# Shaping a minibinder against bacteriohemerythrin

How can a small, acidic helical protein grip a surface where aromatic and aliphatic side chains lie among lysines, arginines and glutamates? It has to cover the nonpolar groups while leaving nearby charges a partner or access to water. That is the problem this site on bacteriohemerythrin poses for a 66-residue minibinder.

Target sequence: MQQKYINWDEKFSVHVEIIDSQHKKLFESINTLLQLMEKEIIIEDLEEILDDMFDYFDYHFSSEEKLIKKHPEFEHHRQRHLEFINNVKEYNNKFLAKDPEIIAEKMFVFLSEWLQNHILREDRYSFDYLQKHNLLKDEA

Starting binder: QDDDLGDDLDELMMQFAFNPEDEEDYEELLERAEYILERYPDDDDEDEIELLEYFIDMLREIIARR

All structures here are computed rather than measured, as is every verdict on whether a replacement strengthens, weakens or maintains binding. Each design alters the running best, which is initially the starting binder.

## Helix 3 and the edges of the site

Q: What do Y to R at position 54 and R to W at position 65 do in helix 3?

A: The design scores far below the starting binder and is dropped. Binder Y54 only grazes target K4 and E113, while binder R65 forms a salt bridge with target E105. Losing that bridge may matter, but the variant cannot be placed reliably on the target, and neither replacement is tested alone.

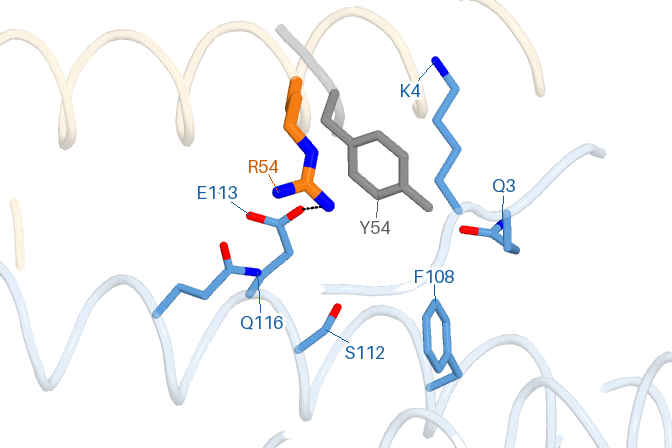
Y to R at position 54, with the old side chain in gray, the new one in orange and target residues including K4, S112 and E113 in blue. In every panel, a dashed line is a polar contact in that particular model; the text goes by what most predictions agree on, which may be fewer bonds.

Q: How do G to A at position 6 and E to I at position 61 fare?

A: They come out ahead in the prediction, giving a new running best. In helix 1, A6 keeps the backbone hydrogen bond to target N117 and adds packing against target R121. In helix 3, I61 trades a hydrogen bond to the backbone of target Q2 for packing along target M1, Q2 and Q3. Binder M58 also gains contact with target Q3. Extra nonpolar contact plausibly helps, though the credit cannot be divided.

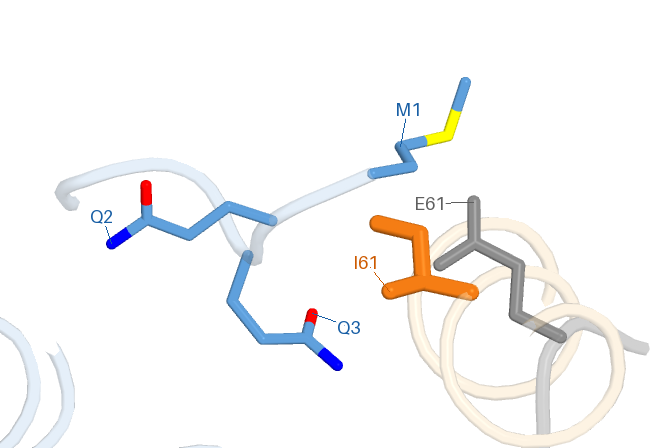
E to I at position 61, beside target M1, Q2 and Q3.

Q: What happens with M to Q at position 58?

A: Predicted binding holds level, so M58 stays. Methionine lies against target Q3, V109 and E113, with a backbone hydrogen bond to Q3. Glutamine loses E113 but still meets the other two and hydrogen-bonds to Q3, suggesting that this partly polar spot accepts either chemistry.

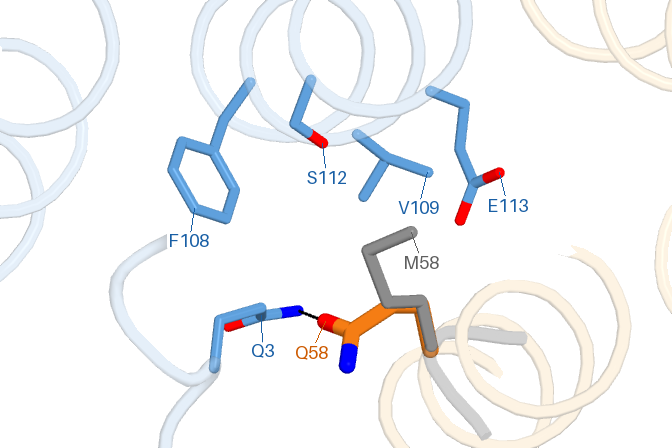
M to Q at position 58, near target Q3, V109 and E113.

Q: And I to L at position 61?

A: The design ties with the running best and is not kept. Isoleucine spans target M1, Q2 and Q3, whereas leucine reaches only Q2. Apparently some of those contacts can go at little cost.

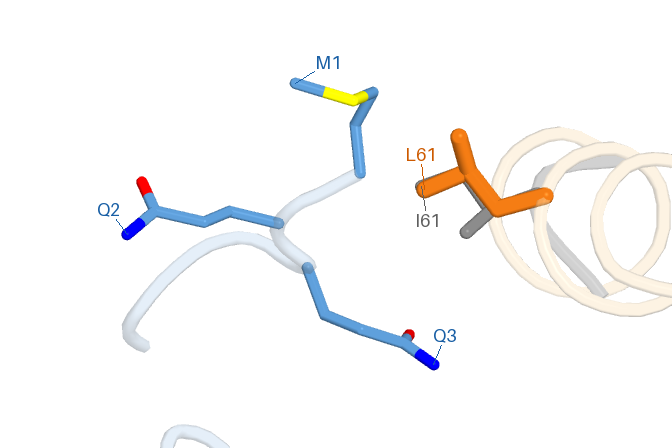
I to L at position 61, with target M1, Q2 and Q3.

Q: What comes of E to D at position 24 with M to F at position 58?

A: The pair scores about even, leaving the running best unchanged. In helix 2, the shorter D24 loses the salt bridge to target K106. Binder F58 keeps target V109 and exchanges Q3 and E113 for E105. New contacts, including a salt bridge from binder D7 to target R80, may offset the losses.

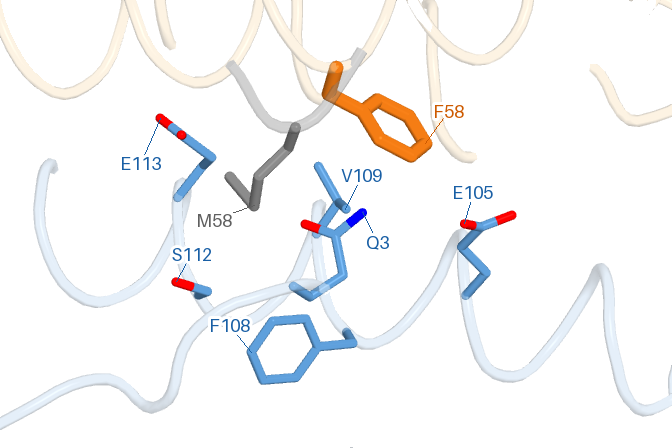
M to F at position 58, near target Q3, E105 and V109.

Q: Where do L to Y at position 51 and I to L at position 61 leave the design?

A: It comes out far behind in the prediction and is discarded. Binder L51 rests against target Q116 and N117, and I61 against the start of the target chain, but the variant yields no dependable bound structure. Since L61 alone is neutral, suspicion falls on Y51, whose ring may be too bulky here.

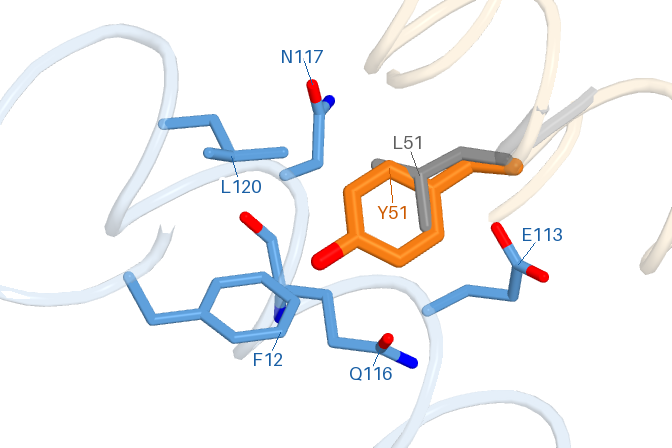
L to Y at position 51, overlaid on the earlier design's pose near target Q116, N117 and L120.

## Helix 1, its loop and the neighboring helix 3

Q: What does N to G at position 19 do in the loop after helix 1?

A: The prediction hardly moves, and N19 stays. Its backbone hydrogen bonds with target Y91 and K106 give way to a glancing contact between glycine and K106, so those bonds appear dispensable.

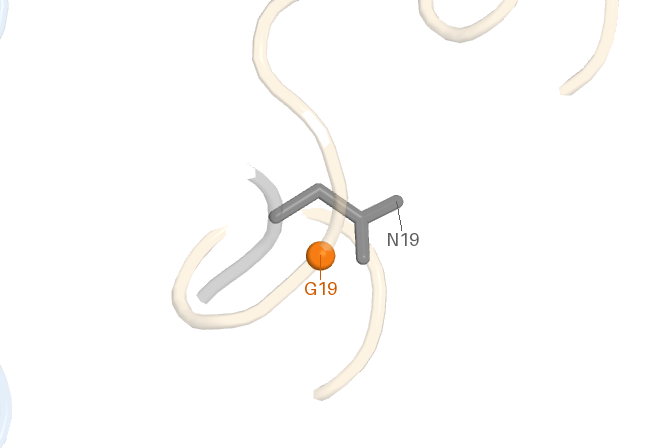
N to G at position 19, with no target residue near enough to draw.

Q: How does F to K at position 18 combine with M to Q at position 58?

A: The design scores below the running best and is set aside. At the end of helix 1, F18 packs against target N87, V88, Y91 and F110, while lysine finds no lasting partner. Binder Q58 again meets target Q3 and V109. Because that replacement is neutral alone, the lysine is the likelier cause.

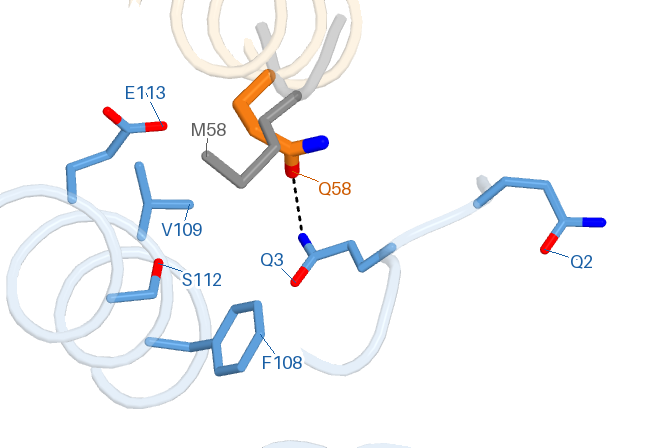
M to Q at position 58, near target Q2, Q3 and V109.

Q: What about F to L at position 18 with M to N at position 58?

A: This pair comes out level in the prediction and is not adopted. Binder L18 only brushes target N87 and Y91, and binder N58 keeps only target V109. Either the lost packing matters little, or new contacts compensate, such as binder Y54 against target E113.

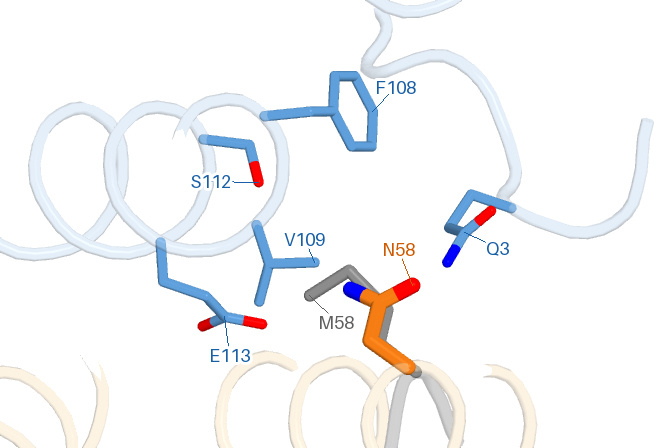
M to N at position 58, near target Q3, V109 and S112.

Q: What follows from L to Y at position 9 and F to M at position 16, both in helix 1?

A: The design falls far behind in the prediction and is dropped. Binder L9 scarcely reaches target E113 and N117, but binder F16 packs against target K106 and V109 and makes a backbone hydrogen bond to K106. Loss of its ring is a plausible cause, although the variant has no trustworthy placement and Y9 could contribute.

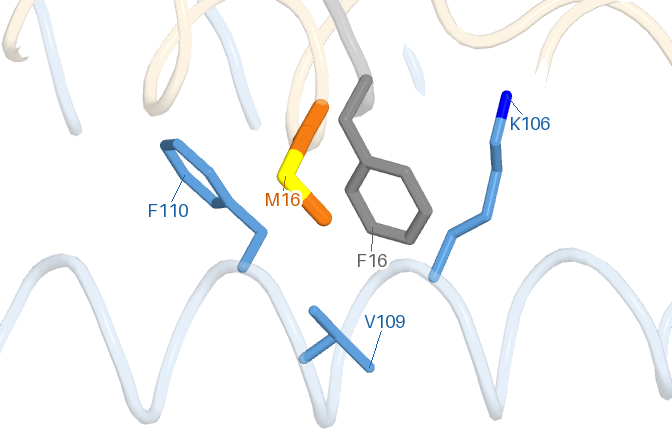
F to M at position 16, overlaid on the earlier design's pose beside target K106, V109 and F110.

Q: How does D to P at position 10 fare?

A: It scores below the running best, so D10 remains. The aspartate forms a salt bridge with target R80 and a hydrogen bond with target N117, while proline merely grazes N117. Proline also lacks a backbone amide hydrogen and may disturb helix 1.

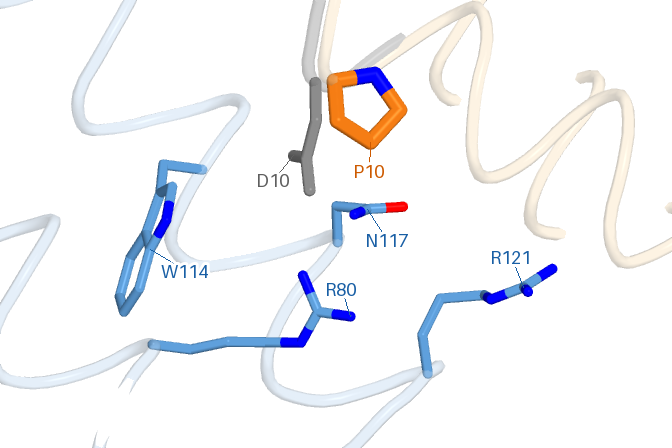
D to P at position 10, near target R80, W114 and N117.

Q: What is the effect of I to Y at position 61?

A: Tyrosine comes out behind in the prediction, and I61 stays. Of target M1, Q2 and Q3, the ring touches only M1, and binder M58 loses its backbone hydrogen bond to Q3. Leucine suffers similar losses without penalty, so contacts alone do not explain this result. The larger ring may fit less comfortably.

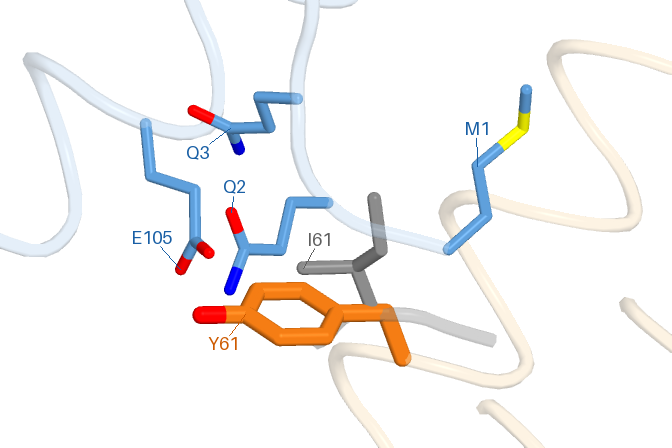
I to Y at position 61, beside target M1, Q2, Q3 and E105.

## Around target Y91, K106 and E113

Q: What happens with A to L at position 17?

A: The design scores above the running best and takes its place. From helix 1, alanine touches only target F110. Leucine also reaches target Y91 and makes a backbone hydrogen bond to target K106. Binder F18 meanwhile leaves target V88 and F110 and gains E90. The larger aliphatic side chain probably fills the space beside the two aromatic rings more completely.

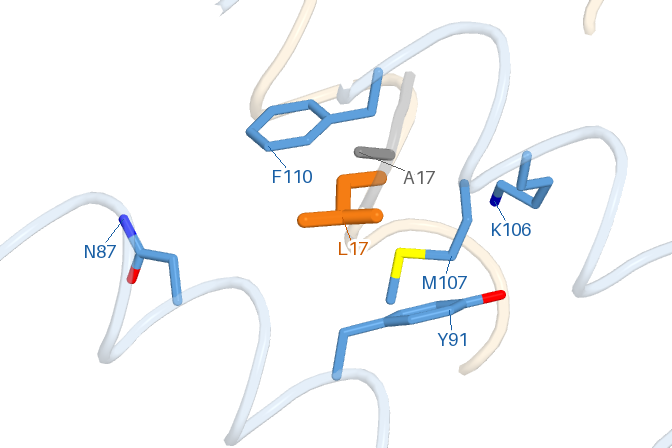
A to L at position 17, near target Y91, K106 and F110.

Q: And L to K at position 9?

A: Predicted binding is about the same, so L9 is retained. Lysine swaps faint contact with target E113 and N117 for a hydrogen bond to N117. Binder F55 and M58 each lose a contact with target E113, which may cancel any gain.

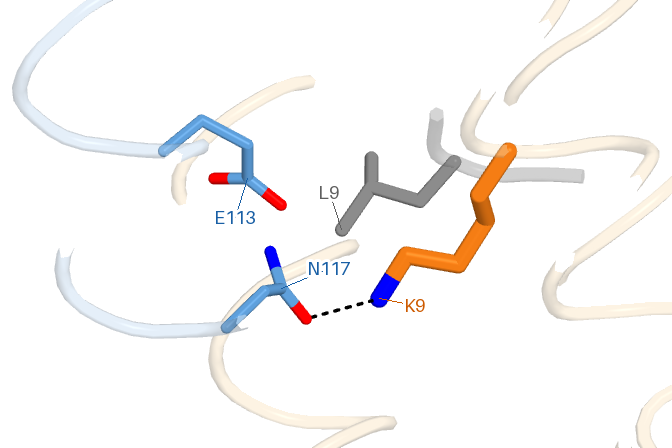
L to K at position 9, beside target E113 and N117.

Q: What does L to Y at position 17 do?

A: It scores far below the running best, which keeps L17. Tyrosine retains leucine's partners, adds packing against target V88 and M107, and hydrogen-bonds to the V88 backbone. These gains do not explain the drop. Crowding by the ring is one possibility, since binder M14 loses target N87 and binder F18 loses target E90.

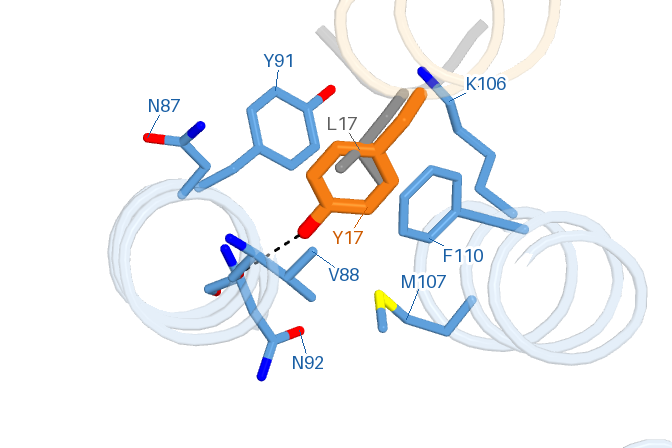
L to Y at position 17, among target V88, Y91, M107 and F110.

Q: How does F to M at position 18 compare?

A: The prediction is level, and F18 stays. Phenylalanine lies against target N87, E90 and Y91, while methionine holds no persistent contact. Lost packing alone therefore seems insufficient to explain the earlier design with K18, where the positive charge may be the difficulty.

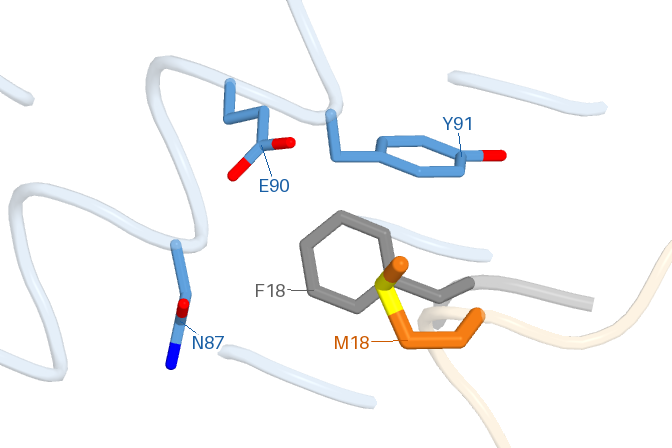
F to M at position 18, near target N87, E90 and Y91.

Q: What comes of F to A at position 16?

A: The design comes out far behind in the prediction and is discarded. Alanine removes the ring that rests on target K106 and V109, and no reliable complex emerges. This isolated replacement suggests that the ring anchors the interface or supports the binder's fold, consistent with the earlier design containing M16.

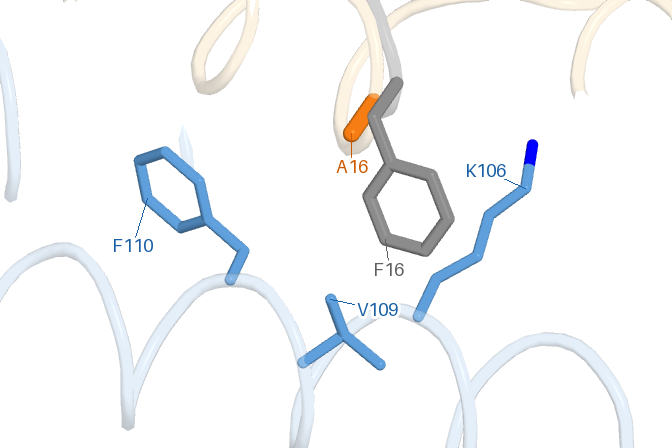
F to A at position 16, beside target K106, V109 and F110.

Q: What about I to F at position 62, in helix 3?

A: It comes out ahead in the prediction and becomes the running best. Isoleucine touches only target E105, whereas phenylalanine spans target I102, E105 and K106. The ring probably covers the nonpolar I102 together with the hydrocarbon stems of the two charged residues. Binder Y26 also gains a hydrogen bond to target K106.

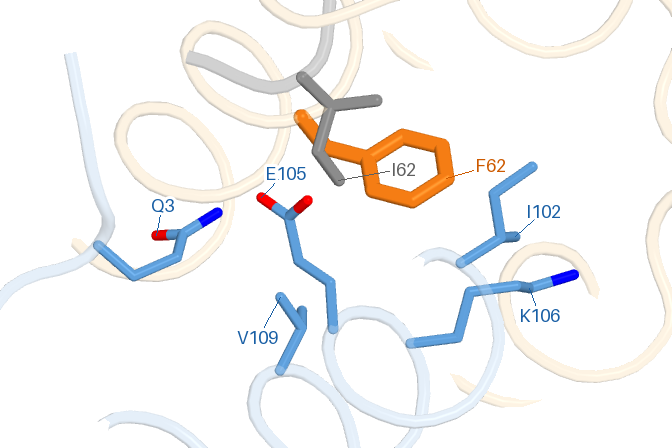
I to F at position 62, near target I102, E105 and K106.

## The interface as a whole

The overall best design carries G to A at position 6, A to L at position 17, E to I at position 61 and I to F at position 62. It scores far above the starting binder, and its interface is predicted with confidence.

Final binder: QDDDLADDLDELMMQFLFNPEDEEDYEELLERAEYILERYPDDDDEDEIELLEYFIDMLRIFIARR

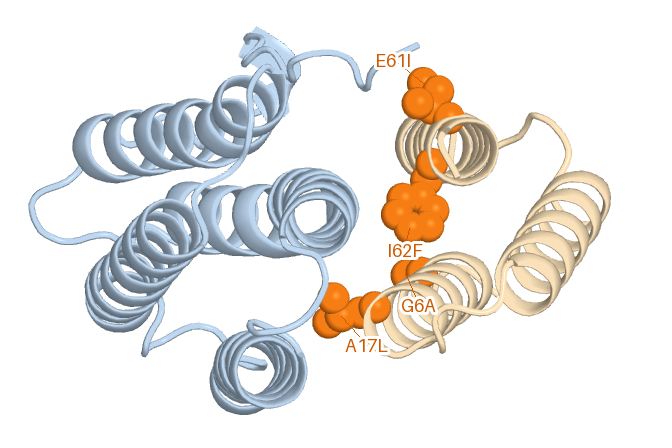
The final complex, with the target in pale blue, the binder in pale orange and the side chains that differ from the start as orange spheres.

The predictions favor nonpolar side chains of well-matched size on helices 1 and 3. They prefer phenylalanine at binder position 16, against target K106 and V109, and at position 62, across target I102, E105 and K106. At position 17, beside target Y91 and F110, leucine scores above both alanine and tyrosine. Position 61 takes isoleucine or leucine along the start of the target chain. Binder M13, M14 and F55 add packing, though they are never varied.

Around this center, the favored design pairs charges: binder D10 with target R80, binder R65 with target E101 and E105, and further binder acids with target K11, R121 and R124. Positions 19 and 58 appear tolerant, position 9 accepts lysine, and position 18 accepts other nonpolar side chains.

The predictions argue against proline at position 10, alanine at 16 and tyrosine at 17 or 61. With less certainty, they disfavor lysine at 18, tyrosine at 51, and the pairs R54 with W65 and Y9 with M16. Additional contacts do not by themselves improve predicted binding, and a larger side chain seems to help only where the site has room for it.